Engineer: The target is Immunity protein 22 from Flavobacteriales.

Target sequence: MSKENNKIYISNSPFTNGHKIVDFVWSARLDEDFELWMDFHLETDKYDEEEEYKDDLDEIDDISEENAEKQLWINYDHCTISSTFWNNKGIKIENFKDLDFNNLNNKTILVDELPVDLENTKDLAFGISMLGNDTIANHEITFIDTKEVGVFDIKWKGKIANTYLGETDFDYDFYVYMKNIRFAGIKINPNLEKKQVVEFFKSNSIHFVDFELIDANEFELENYVIKLKK

Starting minibinder: GGPVDLSLLSPEEKLDHFKNLIKILTAFFRRWNRKHPGEAFSSKDELIDSEVFRRQFSQYFVSDEDLDEFIAWLKRRRARR

Here is the predicted structure of the unmutated complex.
């Protein structure tokens, strides 16, 4: 059976059918220095959501290695991968003059190629919760055109190390294929004044042709203030 | 999945939580020994007395007192075997 869309598959996991992704957000943010960062956030369903053998063993010393490993994963509930949830770096957009996300078709972004500095994991593009606060790196993110402006299938691969359990080897591969993901917009650092944001948008308008700025009176009520035009 | 406050549980709920943690202990013991052969524990009892255990299992409880209660319960249960 080929891998299903809208799931994450994690190698060496006791759960071979993958996990449904129940929240997936592709967005960006403008930081205090007016640098633009691409962000992703995903959360899965519970690890045991599709399992029929919940609580199948009460016994201690005869539990199979597979069922014991499943119980370890279930203790951590579900997986989160995010550049936003723990304030990781995200993916820097070095040349924001080329903010035409519609030129992303078949583009692959590589970030945090191994080896990485395990002493400064907040400096990585993404954080992860898998078996605790682990480490995620070696990302390959590919955009596949869907013929709708700002909407892409997103293929995302990378590697995970169980650093919360004291391990340093990146023994887990993950794979995600998301269908029809619409860019959510650009979030503004709260320390930036509304006037500065308006001036930024106007000064870079040639790069925002498919985007609109939310009314300044609504900025504090919106998650994203620069969005794709309807 | 977050830390549990044992004072909020009935005796039955507390027992159920402890039984689930035994399953996690078994998985952790096997995984640790496989991944750390130079620091492997010869038994779960040796692991239970270690700082490795306290580091890993403190996250399941809101306090060290609750972790100590689990450890005491676990040792009594294992001594009967």
């Amino acid at each position: 059976m080929s891998k299903e869309n809208n799931k994450i598959y994690i190698s060496n996991s006791p759960f071979t059918n993958g996990h449904k992704i129940v929240d997936f957000v592709w967005s960006a943010r403008l930081d205090e220095d007016f640098e633009l960062w691409m962000d992703f956030h995903l959360e899965t369903d519970k690890y045991d959501e599709e399992e029929e053998y919940k609580d199948d063993l009460d016994e201690i010393d005869d539990i199979s290695e597979e069922n014991a490993e499943k119980q370890l994963w279930i203790n951590y509930d579900h997986c989160t991968i995010s550049s936003t949830f723990w304030n990781n770096k995200g993916i820097k957009i070095e040349n924001f003059k080329d903010l035409d996300f519609n030129n992303l078709n078949n583009k692959t972004i590589l970030v945090d190629e191994l080896p990485v500095d395990l002493e400064n994991t907040k400096d990585l593009a993404f954080g992860i919760s898998m078996l605790g606060n682990d480490t995620i790196a070696n990302h390959e993110i590919t955009f596949i055109d869907t013929k709708e402006v700002g909407v892409f299938d997103i293929k995302w691969k990378g590697k995970i190390a169980n650093t919360y359990l004291g391990e340093t080897d990146f023994d887990y591969d993950f794979y995600v294929y998301m269908k029809n993901i619409r860019f959510a917009g650009i979030k503004i650092n709260p320390n930036l004044e509304k006037k500065q944001v308006v001036e930024f948008f106007k000064s870079n308008s040639i790069h925002f042709v498919d985007f609109e700025l939310i009314d300044a009176n609504e900025f504090e009520l919106e998650n994203y203030v620069i969005k794709l035009k309807k | 999945g977050g830390p549990v406050d044992l004072s909020l549980l009935s005796p039955e709920e507390k027992l159920d939580h402890f039984k689930n943690l035994i399953k996690i202990l078994t998985a952790f013991f096997r995984r640790w020994n496989r991944k750390h052969p130079g620091e492997a524990f010869s038994s779960k009892d040796e692991l239970i007395d270690s700082e490795v255990f306290r580091r890993q299992f403190s996250q399941y409880f809101v306090s060290d007192e609750d972790l100590d209660e689990f450890i005491a319960w676990l040792k009594r249960r294992r001594a009967r075997r």

Analyst: All structures and binding outcomes here are computed, not measured.

Engineer: The first trial changes the binder's Q to F at position 59, in helix 3. What happens to binding?

Analyst: It probably deteriorates, so the starting design remains the baseline. An aromatic ring replaces a polar amide, but neither design can be placed reliably on the target, so there are no contacts to explain the loss.

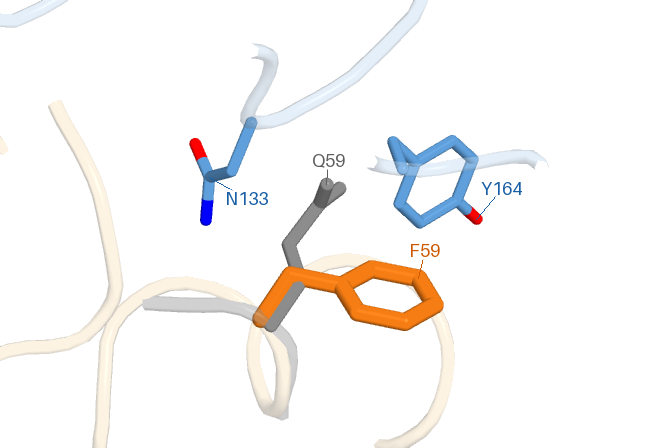
Q to F at binder position 59 near target N133 and Y164, with the old binder laid onto the new pose, the old side chain gray, the new one orange and target residues blue. In every panel, a dashed line is a polar contact in that particular model; only those that persist from model to model count as bonds in the text.

Engineer: Does K to D at position 23 in helix 1, with R to K at position 81 at the binder's tail, strengthen binding?

Analyst: No, predicted binding gets weaker. The first mutation reverses a charge, which might be unwelcome on such an acidic target, but the pose is uncertain and either mutation could be responsible.

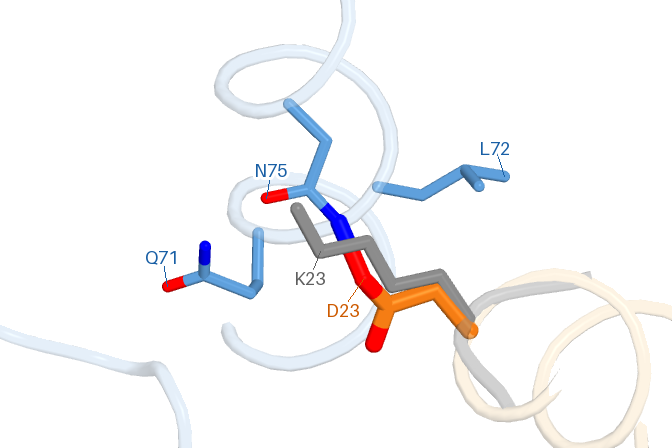
K to D at binder position 23, overlaid near target Q71, L72 and N75.

Engineer: Take R to K at position 34 in the binder's helix 1, with R to A at position 78 in helix 4. Better, worse or tie?

Analyst: A predicted tie, so neither is kept. One mutation preserves a positive charge and the other removes one, and the binder still has no dependable placement.

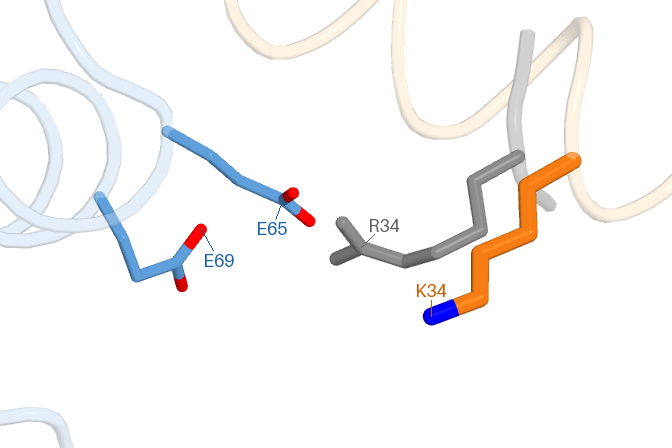
R to K at binder position 34, with target E65 and E69.

Engineer: True or false: the binder holds less tightly with K to H at position 44 in helix 2 and Y to F at position 60 in helix 3.

Analyst: True, as modelled. Histidine is mostly uncharged and phenylalanine lacks tyrosine's hydroxyl, but which loss matters is unclear.

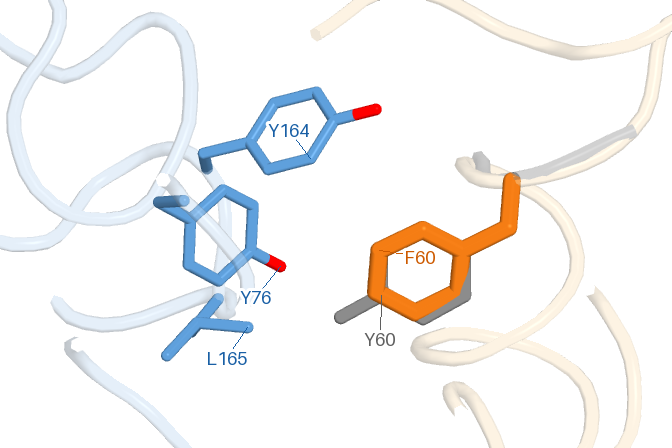
Y to F at binder position 60, overlaid near target Y76, Y164 and L165.

Engineer: What happens when Y to F at position 60 comes instead with I to V at position 24, in the binder's helix 1?

Analyst: Binding probably deteriorates relative to the baseline. Both side chains get a little smaller, but without a trustworthy pose I can't point to a lost contact.

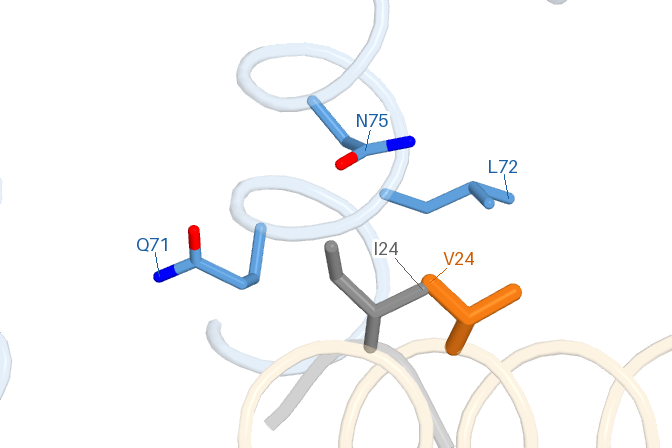
I to V at binder position 24, with target Q71, L72 and N75.

Engineer: Does I to V at position 24 strengthen binding alongside Q to H at position 56, in the binder's helix 3?

Analyst: No, binding is expected to weaken. The placement stays unresolved, and the effect of the shorter valine can't be separated from that of the histidine ring.

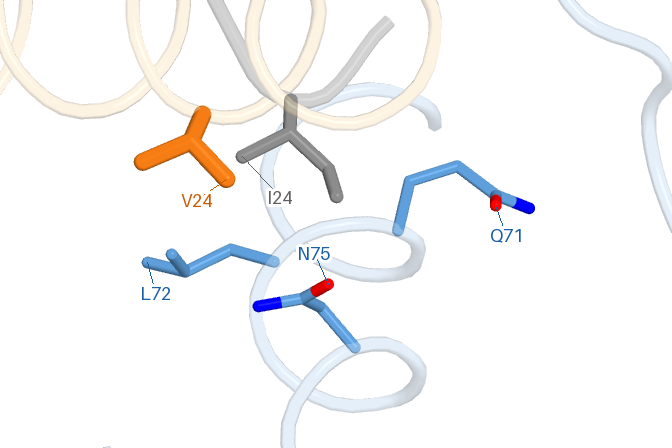
I to V at binder position 24, beside target Q71, L72 and N75.

Engineer: How would you tag a binder with I to F at position 22 in helix 1 and Y to I at position 60: better, worse or tie?

Analyst: Worse, by prediction. Helix 1 gains an aromatic ring while helix 3 loses one, with no reliable contacts to show why that hurts.

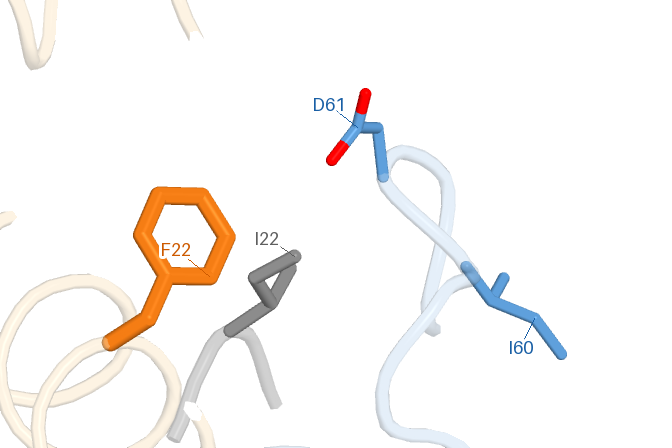
I to F at binder position 22, with target I60 and D61.

Engineer: True or false: K to L at position 19, in the binder's helix 1, loosens binding.

Analyst: False; computed binding is roughly equal. Trading this charge for a hydrophobic side chain doesn't settle the pose, and the baseline stands.

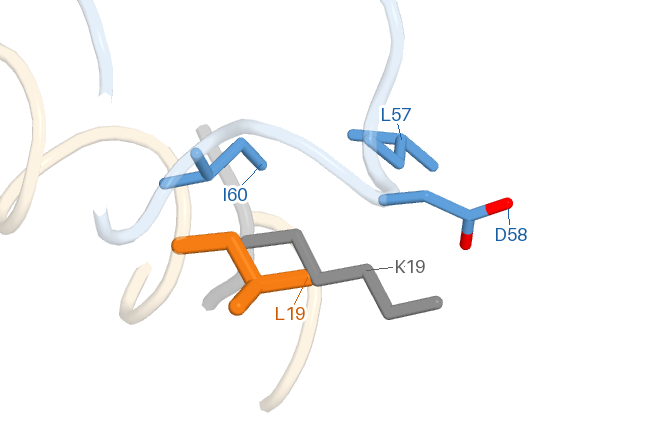
K to L at binder position 19, with target L57, D58 and I60.

Engineer: What happens with G to S at position 1 and R to A at position 81, the binder's two ends?

Analyst: Binding probably stays level. Both positions lie outside the helices, no clear pose emerges, and neither mutation carries forward.

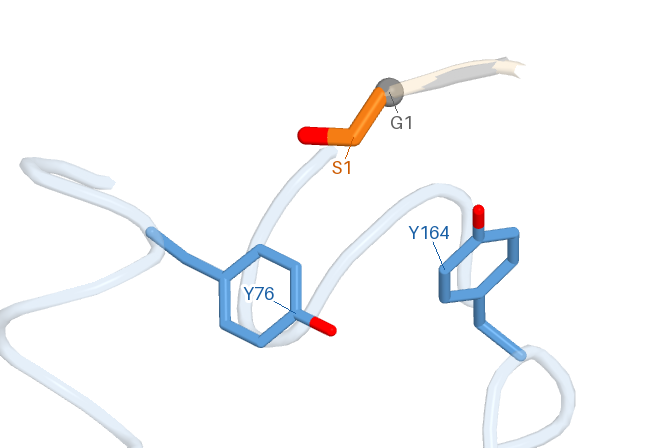
G to S at binder position 1, overlaid with target Y76 and Y164 in view.

Engineer: Does K to R at position 23 with F to N at position 28, both in the binder's helix 1, strengthen binding?

Analyst: No, it weakens in the prediction. Arginine keeps the charge, while asparagine removes hydrophobic bulk and suits helices poorly. That might unsettle the fold, though no contacts support the inference.

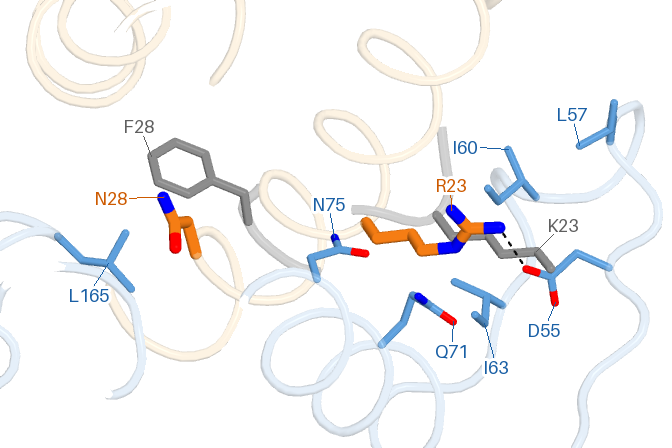
K to R at binder position 23 and F to N at position 28, with target residues including D55, I60, Q71 and L165.

Engineer: Better, worse or tie for K to T at position 35 in the binder's helix 1, with R to V at position 77 in helix 4?

Analyst: Predicted worse. Both replace a positive charge with a beta-branched side chain, which could cost attraction to the target or helix stability. The pose is too uncertain to tell.

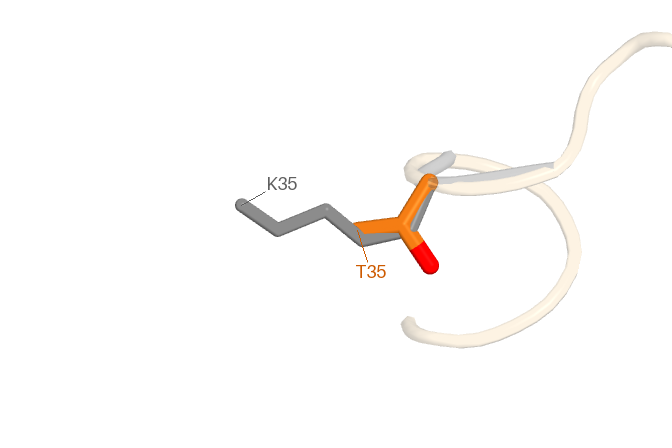
K to T at binder position 35, overlaid, with no target residue close enough to draw.

Engineer: True or false: R to V at position 31 with K to Q at position 35, both in the binder's helix 1, loosens binding.

Analyst: True, it is predicted to bind less tightly. Lost positive charge is again a possible cause, with no dependable pose to confirm it. The baseline is still the starting design.

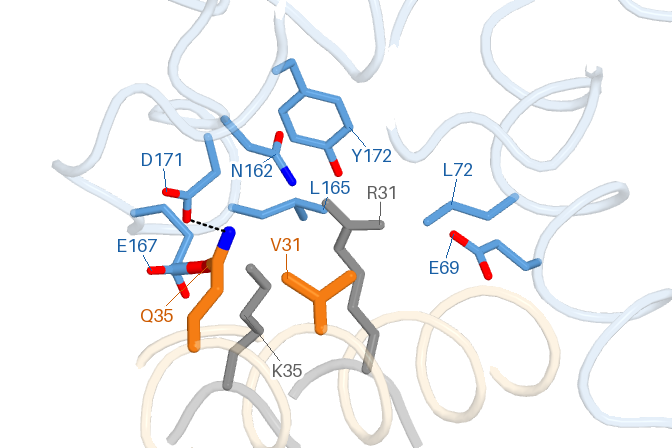
R to V at binder position 31 and K to Q at position 35, with target residues including E69, E167 and D171.

Engineer: What happens when the binder's helix 1 carries I to V at position 24 and A to V at position 27?

Analyst: Neither old residue has contacts I can assign. Predicted binding improves by a large margin, and this becomes the baseline. The binder now has a defined pose, with V24 against target L72 and L165, and V27 against target A68 and E69. The extra bulk at position 27 may fill a gap beside the target's helix, but neither mutation appears alone, so the pair shares the credit.

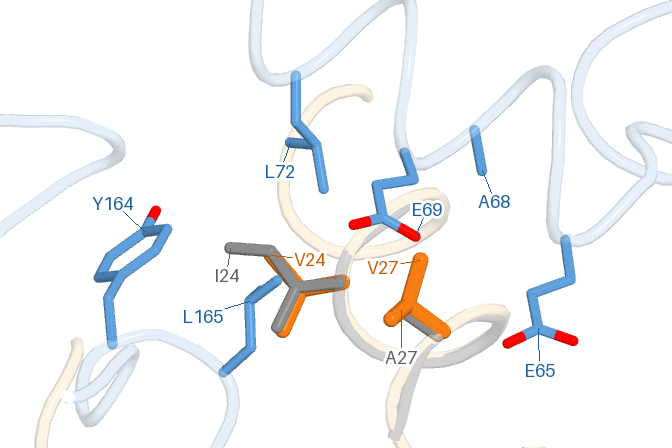
A to V at binder position 27 and I to V at position 24, overlaid near target A68, E69, L72 and L165.

Engineer: Does K to W at binder position 23, with Y to F at position 60, strengthen binding?

Analyst: In the baseline, binder K23 forms a salt bridge with target D55, hydrogen bonds to Q71 and lies against I60, A68, Q71 and L72. Binder Y60 rests on target Y164 and hydrogen bonds to its backbone. With the mutations, predicted binding gets weaker, so neither is kept.

W23 touches target I60, I63, A68 and Q71, but loses L72 and the lysine's polar bonds. F60 still meets Y164 but has no hydroxyl for the hydrogen bond. Nearby, binder K19 and V24 lose contacts while T26, V27 and R30 gain some. The bulky tryptophan may shift the helix, the missing hydroxyl may matter, or both.

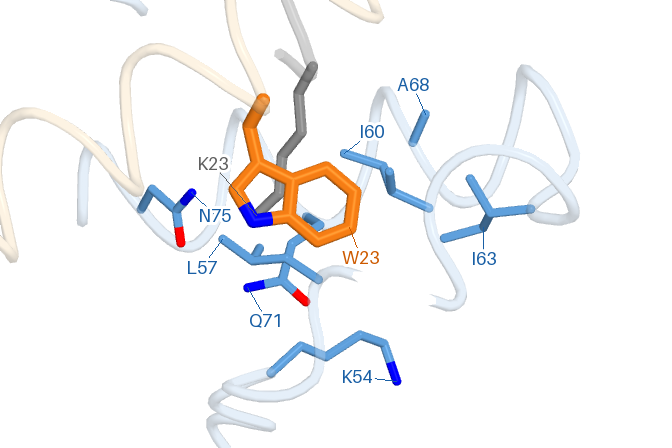
K to W at binder position 23, with target residues including I60, I63, A68 and Q71.

Engineer: Tag K to L at binder position 23, alone: better, worse or tie?

Analyst: The lysine starts with those same contacts, and the prediction is better, making this the baseline. L23 nestles among target I60, I63, A68, Q71 and L72. The lysine's polar bonds go, as do binder F28's contact with target G166 and binder R34's salt bridge to target E65. Leucine presumably suits this largely hydrophobic patch well enough to outweigh those losses, since it covers the patch without burying a charge.

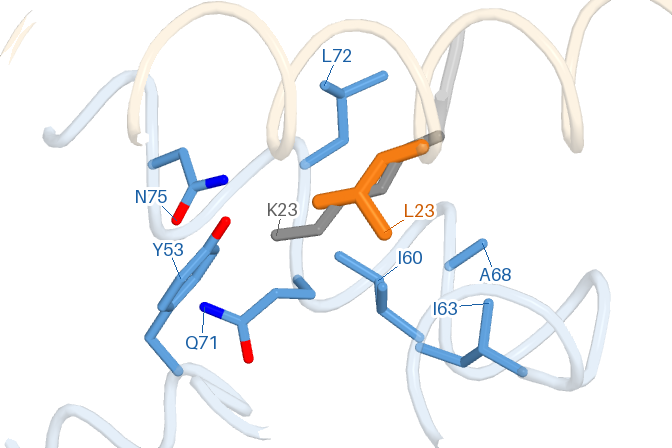
K to L at binder position 23, with target residues including I60, I63, A68, Q71 and L72.

Engineer: True or false: the binder holds less tightly with L to Y at position 15 in helix 1 and Q to S at position 59.

Analyst: Binder L15 has no lasting contact with the target, and Q59 only grazes target T163 and Y164. False; modelled binding is roughly equal, and the baseline stays. Neither new residue engages the target consistently, so there is probably little gained or lost.

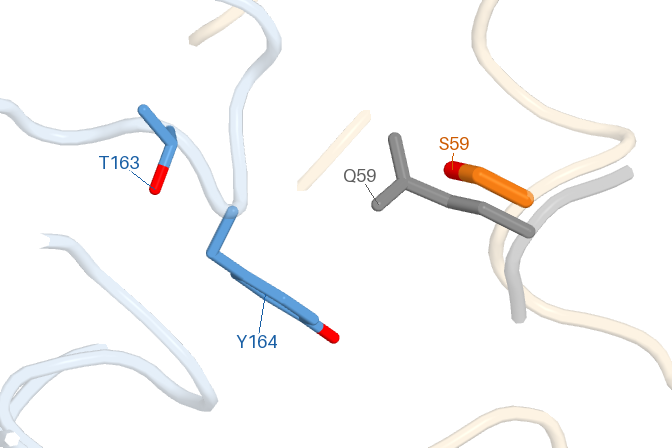
Q to S at binder position 59, with target T163 and Y164.

Engineer: What happens with K to L at binder position 19 and V to I at position 24?

Analyst: Beforehand, binder K19 leans on target L57, and binder V24 on target L72 and L165. Binding is predicted to improve, and both mutations are kept. L19 now meets target I60, and the restored I24 meets L72. Binder V27 also reaches target L165, and binder R34 regains its salt bridge to E65. A closer hydrophobic fit along helix 1 may explain the gain. L19 alone ties in the starting design, but its share in this setting is unknown.

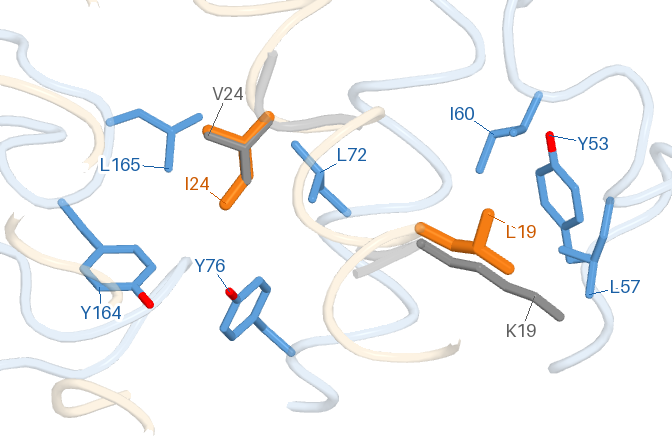
V to I at binder position 24 and K to L at position 19, with target residues including L57, I60, L72 and L165.

Engineer: Which design ranks best overall?

Analyst: That one, with far better predicted binding than the start. It carries K to L at position 19, K to L at position 23 and A to V at position 27.

Final sequence: GGPVDLSLLSPEEKLDHFLNLILILTVFFRRWNRKHPGEAFSSKDELIDSEVFRRQFSQYFVSDEDLDEFIAWLKRRRARR

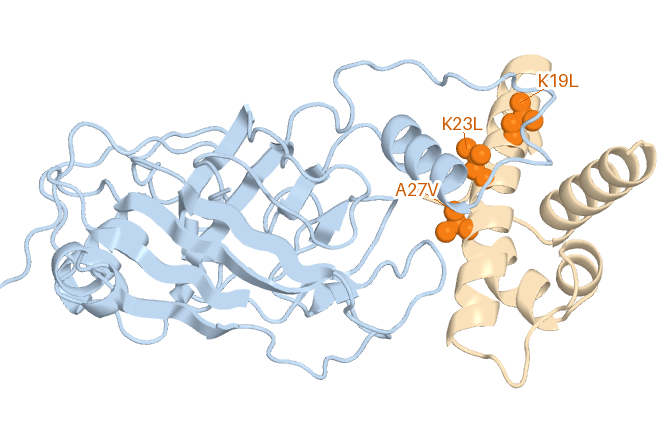
The final complex, with the target pale blue, the binder pale orange and side chains that differ from the start as orange spheres.

Engineer: What does this target want from a binder?

Analyst: The predictions favor an aliphatic face on helix 1. Binder L19, I22, L23, I24 and V27 together cover target I60, I63, A68, L72 and L165, with leucine at position 23 the only gain traced to a single mutation.

Around that face, they favor positive side chains opposite acidic ones. Binder R31 pairs with target E69 and E167, R34 with E65, K35 with E167, D169 and D171, R77 with D61, and R81 with D62. Polar groups add hydrogen bonds, from binder N20 to target N75 and Y76, and from binder Q56, Q59 and Y60 to the backbone of target Y164.

They disfavor phenylalanine at binder position 59, at least in the starting design. More tentatively, because these come from paired mutations, they argue against a charged or very bulky residue at position 23, replacing F28, Q56 or Y60, and removing the positive charges at positions 31, 35 and 77.